The target was a symmetrical bis(5'-nucleosyl)-tetraphosphatase from Bacillota: MNLETLSRKLSQTLSPPRFQHSLRVMNFARELARHYQIPEEPVAVAALMHDVAREKDGPEMLALASSYQIPILPLDKKAPVLLHGQVGAELLKREWAITAEPVLEAVAYHVTGAPKLGIVGELTIIADFAEPARQFFAAQVARELAFRNRLAALKYIYTQKIRYILDAGFLLHPLTLEARNMLLLNESGEE

The starting binder was a 119-residue nanobody: EVQLVESGGGLVQPGGSLRLSCAASGFTLEYYLLSWVRQAPGKGLEWVSYINPDGSTTNYADSVKGRFTISRDNSKNTLYLQMNSLRAEDTASYYCARSAYYDPFDVVWGQGTLVTVSS

A model of the two together, with the target as the first chain:
Amino acid sequence: MNLETLSRKLSQTLSPPRFQHSLRVMNFARELARHYQIPEEPVAVAALMHDVAREKDGPEMLALASSYQIPILPLDKKAPVLLHGQVGAELLKREWAITAEPVLEAVAYHVTGAPKLGIVGELTIIADFAEPARQFFAAQVARELAFRNRLAALKYIYTQKIRYILDAGFLLHPLTLEARNMLLLNESGEE
Amino acid sequence: EVQLVESGGGLVQPGGSLRLSCAASGFTLEYYLLSWVRQAPGKGLEWVSYINPDGSTTNYADSVKGRFTISRDNSKNTLYLQMNSLRAEDTASYYCARSAYYDPFDVVWGQGTLVTVSS
Repeated sequence: MNLETLSRKLSQTLSPPRFQHSLRVMNFARELARHYQIPEEPVAVAALMHDVAREKDGPEMLALASSYQIPILPLDKKAPVLLHGQVGAELLKREWAITAEPVLEAVAYHVTGAPKLGIVGELTIIADFAEPARQFFAAQVARELAFRNRLAALKYIYTQKIRYILDAGFLLHPLTLEARNMLLLNESGEE
Repeated sequence: EVQLVESGGGLVQPGGSLRLSCAASGFTLEYYLLSWVRQAPGKGLEWVSYINPDGSTTNYADSVKGRFTISRDNSKNTLYLQMNSLRAEDTASYYCARSAYYDPFDVVWGQGTLVTVSS
């Protein structure tokens, strides 16, 4: 299924504001892919489709995760929206004929991050946080970092998310912590 | 359709009390961070308070601390703001807002309800 067909079907699945966000994320992610000289299509598909399950409500999200045999952690029961990446990846495989593993990985982990994430996933996270309509200061910083050093952009994004989570009194997903720690461990020797 | 609708605003004398309500429709309230934000006439937005999904964490701006109480009833899909000891500077349009658990910038806003504190 090509990008035009995916986009048309997605516009009928998501609310107009969520669909427009998805288009902006896709366009920014394609710009990043060109900058880093990687194939655009996997990044464009992952970015376009990253929120395919985002608008499912809590009970439906939990039911889908269970039927897809996705592990449901205690914090997922308190915040089912945390599952929309993994549920979305299964939806893409089952209902959208999207089976490319880098795309599925990027969608599955765009919410929490992951310690071993490929460049498609990295650029999807960056584009989701920093697409041009996002005008808050942290998005502007991440957007500038994205074109200089994508791993610095990711570290900044994970740090901002963790600060928000802690300040709000939310539970912190283990993968988000592991993702940031892995970036810091891999920076060993940076001078 | 995802909506937040505020009610309970009105005219009140200094020292009085009001209780604002925010009714949610088109989504299940219990999974979201909820906030009150106000805008005094001719001024910018001022954050007032937030409450996490199960209500175990609340926070208040210094200007309202001790006078205002945020609460939620997830079974009624409703957010509340109890405002006591109202002052003239509390005059504003009050908006409720819904923020995503992991994305503080994915916000849905209500329409606002006007609170006027004057003798």

The site combined helical and loop residues of the target. It offered hydrophobic side chains at L82, V111, Y164, I165 and F170, positive charges at R18 and R54, and accessible backbone from D167 to H173. Residues are numbered sequentially along each chain, not by an antibody scheme.

Every structure and outcome here came from computational prediction, with nothing measured at the bench. Each candidate was built on the baseline, the best design up to that point, and compared with it.

## Candidate 1: Y102W

Y102W, in CDR3, underperformed in silico. The tyrosine had packed against target L82, V111, T112 and I165 while hydrogen-bonding to T176 and the H173 backbone. Tryptophan contacted V111 and K161 but lost those bonds, suggesting that a larger ring without a hydroxyl fitted this pocket poorly.

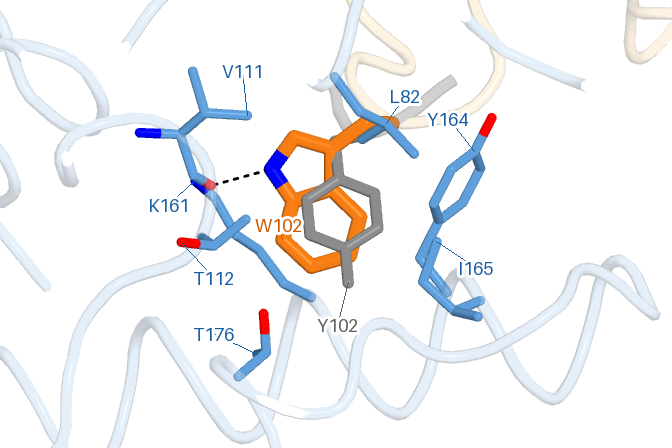
Y102W with target L82, V111, T112, K161, I165 and T176, showing the old side chain in gray, the new one in orange and target residues in blue. Here and below, any dashes link polar atoms that lie close in one sampled model; the text counts only contacts that most of the models share.

## Candidate 2: P104F/D106Q

The CDR3 pair P104F/D106Q was predicted to be strongly deleterious. Binder P104 had rested against target Y164, and D106 had formed salt bridges with target R18 and R54. No reliable binding mode emerged. Lost charge, added bulk or altered loop shape could each have contributed.

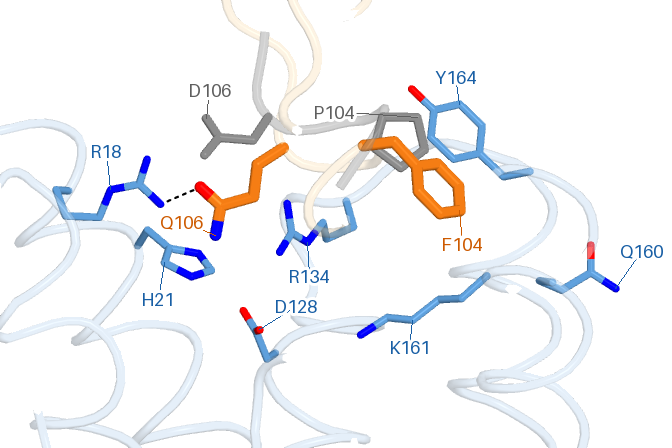
P104F/D106Q near target R18, R134, K161 and Y164.

## Candidate 3: D54E

D54E, in CDR2, was predicted to be neutral. The aspartate had no persistent contact, and the longer glutamate only grazed target K78, apparently too little for the opposite charges to matter. The baseline stood.

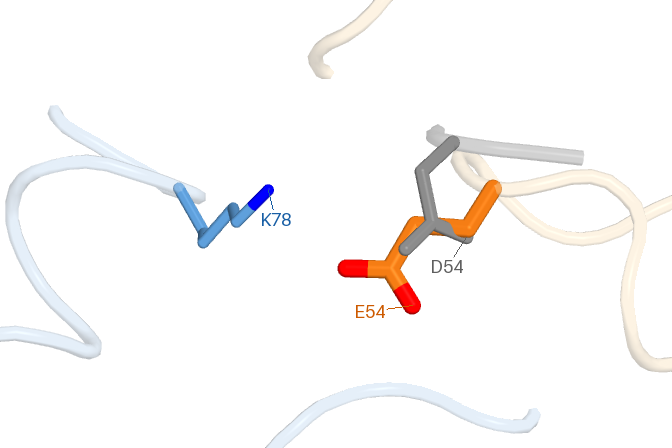
D54E beside target K78.

## Candidate 4: S56T

S56T made no appreciable difference in silico. Neither side chain at this CDR2 position engaged the target steadily. Binder F105 picked up packing against target F129, but the substitution was not kept.

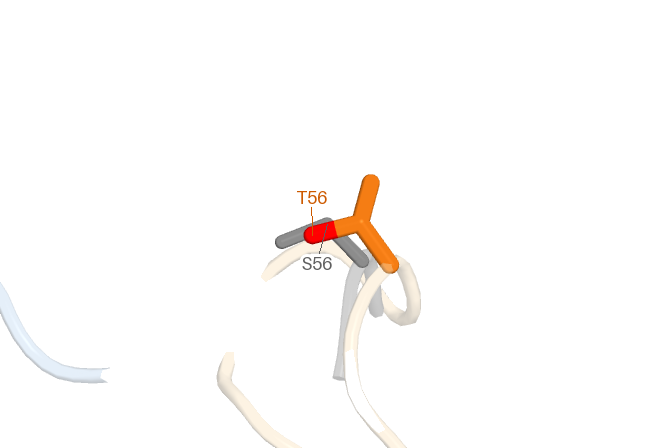
S56T, with no target residue close enough to be drawn.

## Candidate 5: Y101Q/D103S

Together, Y101Q/D103S in CDR3 performed about as well as the baseline. Glutamine preserved the tyrosine's packing on target L82 and F170 and its hydrogen bond to the L171 backbone, losing A79. Serine gave up the salt bridge to target R134 and merely brushed R54 and Y164. Neither the ring nor the charge seemed essential, and the baseline stayed.

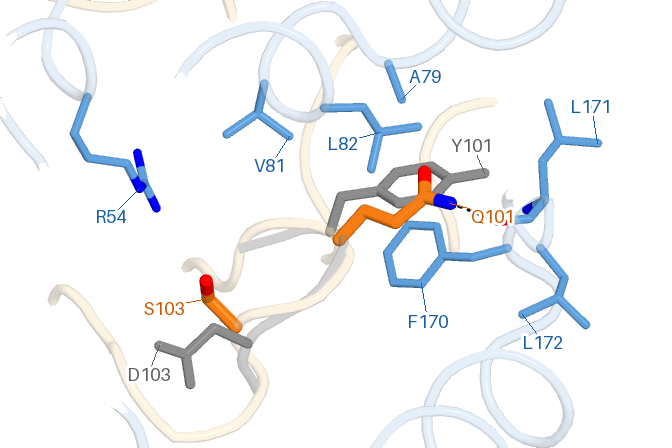
Y101Q/D103S with target R54, A79, L82, F170 and L171.

## Candidate 6: A100S

The prediction for A100S, also in CDR3, was neutral. Serine kept alanine's backbone hydrogen bond to target Y164 and added a bond to R54. A new hydrogen bond may only repay the cost of displacing water, which could explain the lack of gain. Alanine remained.

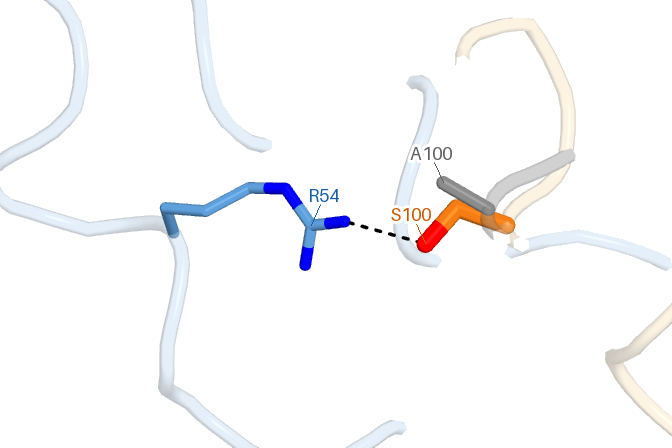
A100S beside target R54.

## Candidate 7: D103Q

D103Q left the predicted performance essentially unchanged and was not adopted. This CDR3 position exchanged its salt bridge with target R134 for a hydrogen bond to target D128. As with the earlier serine, removing the charge carried no evident cost.

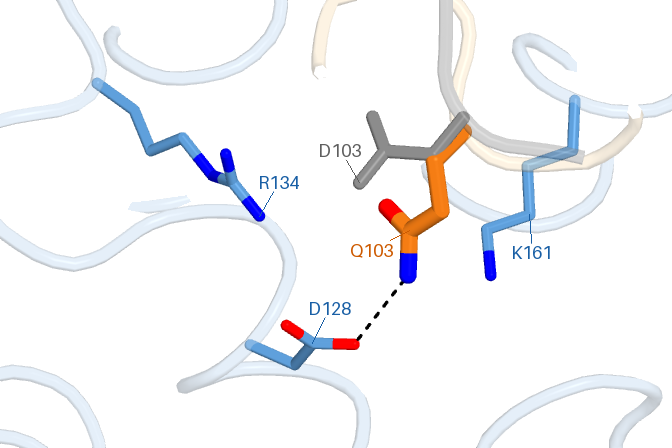
D103Q with target D128, R134 and K161.

## Candidate 8: Y101A

Y101A outperformed the baseline in silico and replaced it. Of the tyrosine's contacts with target A79, L82, F170 and L171, alanine retained only F170. However, binder Y102 took over the hydrogen bond to the L171 backbone and packed against H173, while releasing V111 and its bond to T176. Binder N52 gained contact with target G169, and the bridge from binder D103 to target R134 disappeared.

A small side chain may have let CDR3 settle more comfortably, which the still sizeable glutamine might not have allowed.

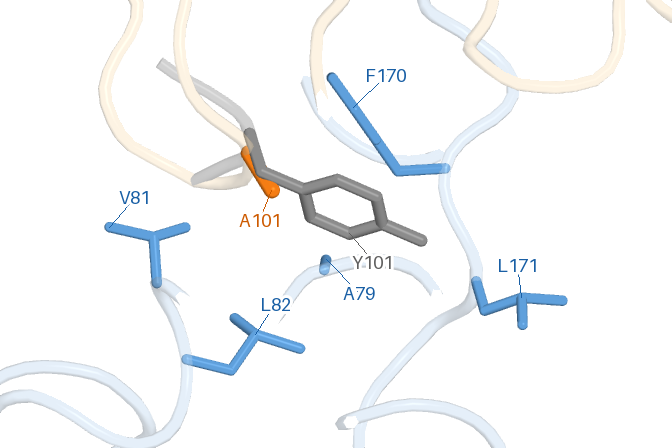
Y101A with target A79, V81, L82, F170 and L171.

## Candidate 9: A100R/D106Y

A100R/D106Y, both in CDR3, underperformed severely, yielding no dependable model of the complex. The baseline had used the A100 backbone to bond with target Y164, and D106 to pair with target R18 and R54. Adding a positive charge and removing a negative one near those arginines was plausibly unfavorable, though the two effects could not be separated.

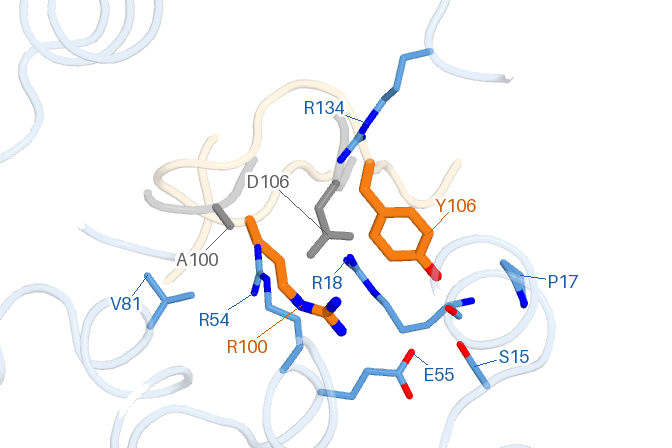
A100R/D106Y near target R18, R54, E55 and R134.

## Candidate 10: L33S

In CDR1, L33S was predicted to be neutral and was set aside. Leucine had packed on target A168 and F170; serine kept F170 and hydrogen-bonded to the A168 backbone. Binder Y102 recovered target V111, T112 and T176 but lost its L171 bond, while binder Y50 and D106 lost their links to target D167 and R18, respectively. These shifts appeared to balance out.

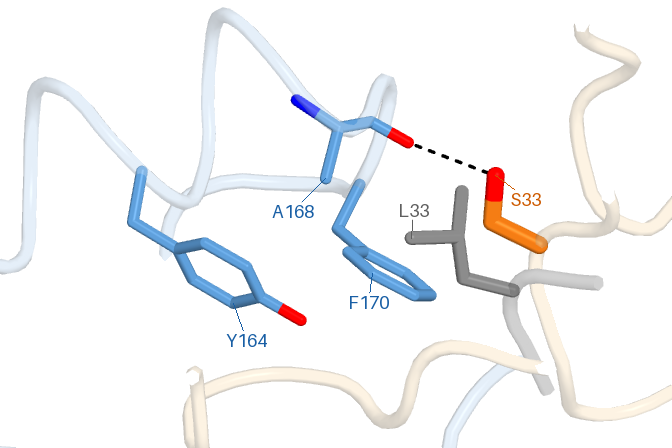
L33S with target Y164, A168 and F170.

## Candidate 11: F27S

F27S neither helped nor hurt in silico, so the baseline held. Both side chains at this CDR1 position only skimmed target D57, suggesting that the ring contributed little to the interface. New contacts from binder L33 to target Y164 and binder D103 to target R134 brought no net benefit.

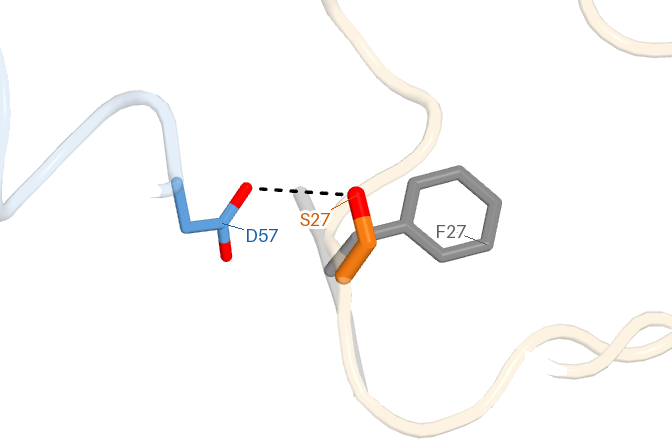
F27S beside target D57.

## Candidate 12: F105H

F105H, in CDR3, was predicted to be beneficial and was carried forward. Phenylalanine had packed against target R134 and F136. Histidine kept F136, and binder D103 regained its salt bridge with R134. The smaller, more polar ring may have suited this partly charged surface. The bridge alone was an unlikely explanation, since it had also returned with F27S.

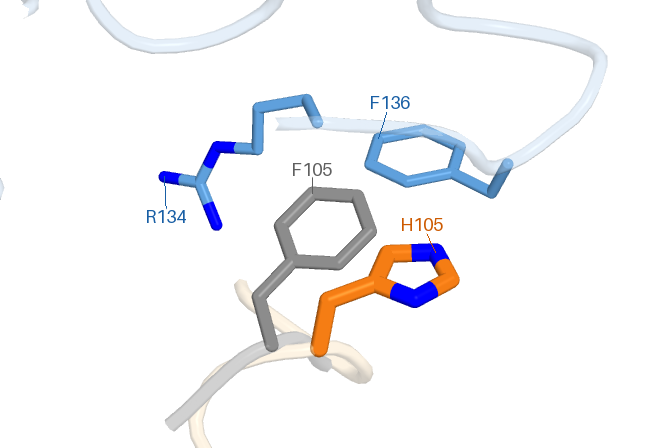
F105H with target R134 and F136.

## Candidate 13: D106Y

On its own, D106Y underperformed the baseline. Salt bridges from this CDR3 position to target R18 and R54 gave way to packing on R18 alone. Binder Y102 also shifted toward target V111 and T176, losing its L171 bond and H173 packing. This single substitution supported the idea that a ring was a poor replacement for a carboxylate between the arginines.

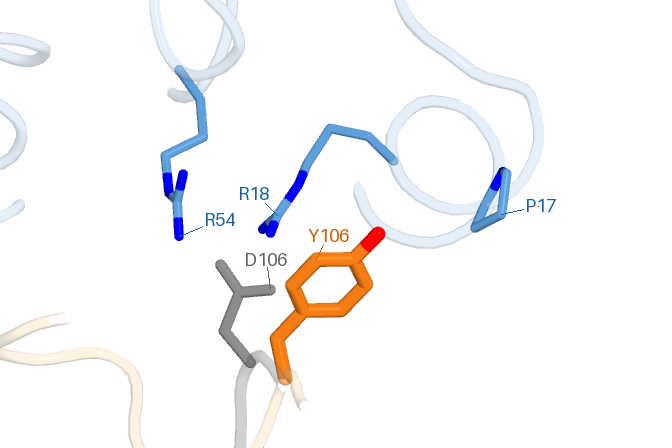
D106Y with target P17, R18 and R54.

## Candidate 14: Y31T/A101E

A large predicted loss followed Y31T/A101E, and the binder shifted on the target. In CDR1, Y31 had lain against target G58, K78 and P80, whereas threonine found no stable partner. In CDR3, glutamate still touched target F170, as alanine had.

Binder T28 lost its hydrogen bonds to target D57. Binder L45 reached target Q135, and binder Y50 traded its bond to the target D167 backbone for other contacts with that residue. Either the missing ring or a charge beside hydrophobic surface could have driven the decline.

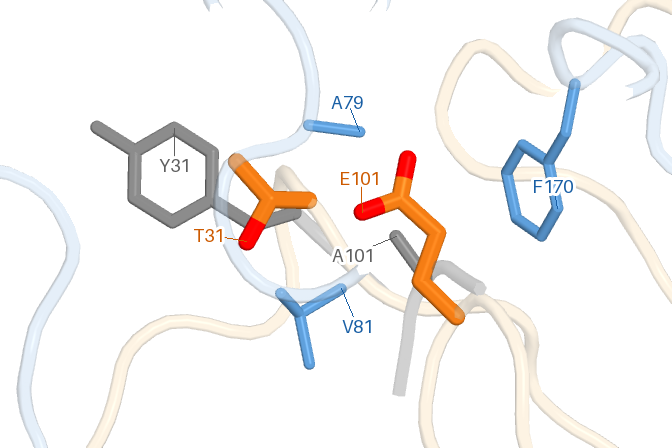
Y31T/A101E with target A79, V81 and F170, the old binder laid onto the new pose.

## Candidate 15: L33G/P104E

L33G/P104E outperformed the baseline in silico and took its place. In CDR1, leucine's packing on target Y164, A168 and F170 dwindled to a faint glycine contact with F170. In CDR3, glutamate lay against Y164, as proline had.

Binder Y50 moved its hydrogen bond from the target D167 backbone to that of A168. Binder Y102 gained target V111 and T112, giving up its L171 bond and H173 packing. Extra room or loop flexibility may have improved the fit, but neither substitution could be credited alone.

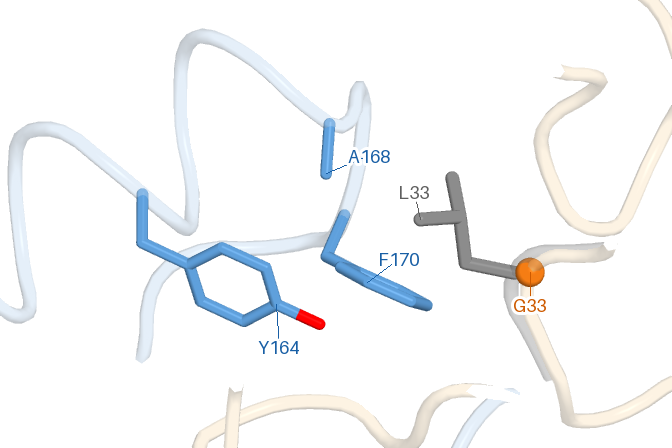
L33G with target Y164, A168 and F170.

## Candidate 16: Y102K

Y102K was predicted to be highly deleterious, leaving the binder without a well-defined placement. The CDR3 tyrosine had filled the pocket formed by target L82, V111, T112, I165 and T176, hydrogen-bonding to T176 and the H173 backbone. A flexible, charged lysine probably could reproduce neither that packing nor that bonding geometry.

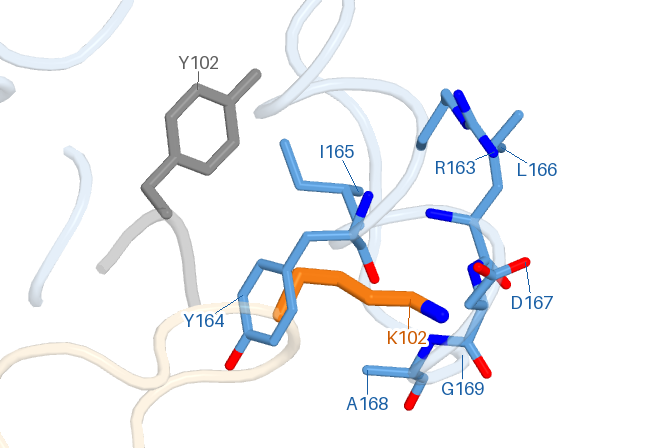
Y102K near target Y164, I165, L166 and A168, the variant laid onto the earlier design's pose.

## Candidate 17: T28G/Y50F

T28G/Y50F underperformed by a wide margin. In CDR1, T28 had hydrogen-bonded to target D57 through both backbone and side chain, and glycine held no lasting contact. In CDR2, phenylalanine kept the packing on target A168 but lacked the hydroxyl to bond with its backbone. Binder Y102 added packing on target H173. The lost hydrogen bonds likely mattered, although their separate shares were unknown.

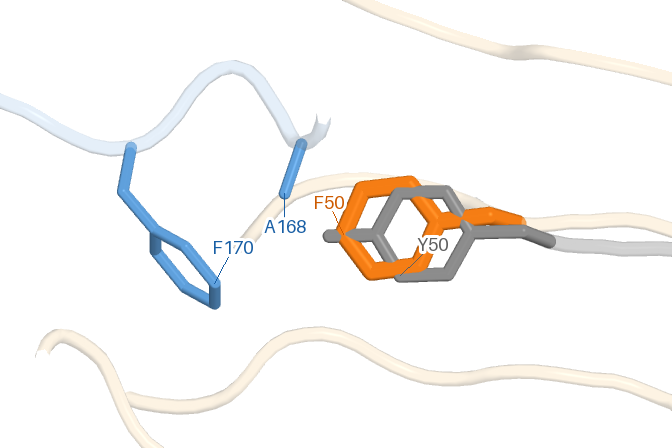
Y50F with target A168 and F170.

## What the predictions favored

The best design was candidate 15, carrying L33G/Y101A/P104E/F105H: EVQLVESGGGLVQPGGSLRLSCAASGFTLEYYGLSWVRQAPGKGLEWVSYINPDGSTTNYADSVKGRFTISRDNSKNTLYLQMNSLRAEDTASYYCARSAAYDEHDVVWGQGTLVTVSS

It far outperformed the starting nanobody in silico, with a confidently modelled interface, though actual binding remained untested.

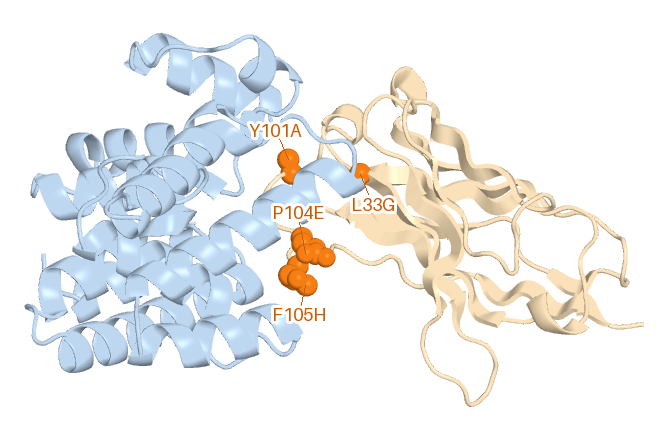
The final complex, with the target in pale blue, the binder in pale orange and side chains that differ from the start as orange spheres.

The clearest preferences were in the binder's CDR3. The predictions favored tyrosine at 102, combining a ring for the target's hydrophobic pocket with hydrogen bonds to H173 and T176, and aspartate at 106, facing target R18 and R54. They also supported keeping binder T28 at target D57, Y31 against target G58, K78 and P80, and Y50 at target A168, although these were only changed in pairs.

Around those anchors, less bulk was often favored: alanine at binder 101 beside target F170, histidine at 105 against target F136, and glycine at 33 when accompanied by glutamate at 104. Small residues at binder 100 preserved the backbone bond to target Y164, while the substitutions tried at 27, 54, 56 and 103 mattered little.

The predictions argued against tryptophan or lysine at binder 102, against losing the negative charge at 106, and against stripping away the anchoring ring and hydroxyl groups in CDR1 and CDR2.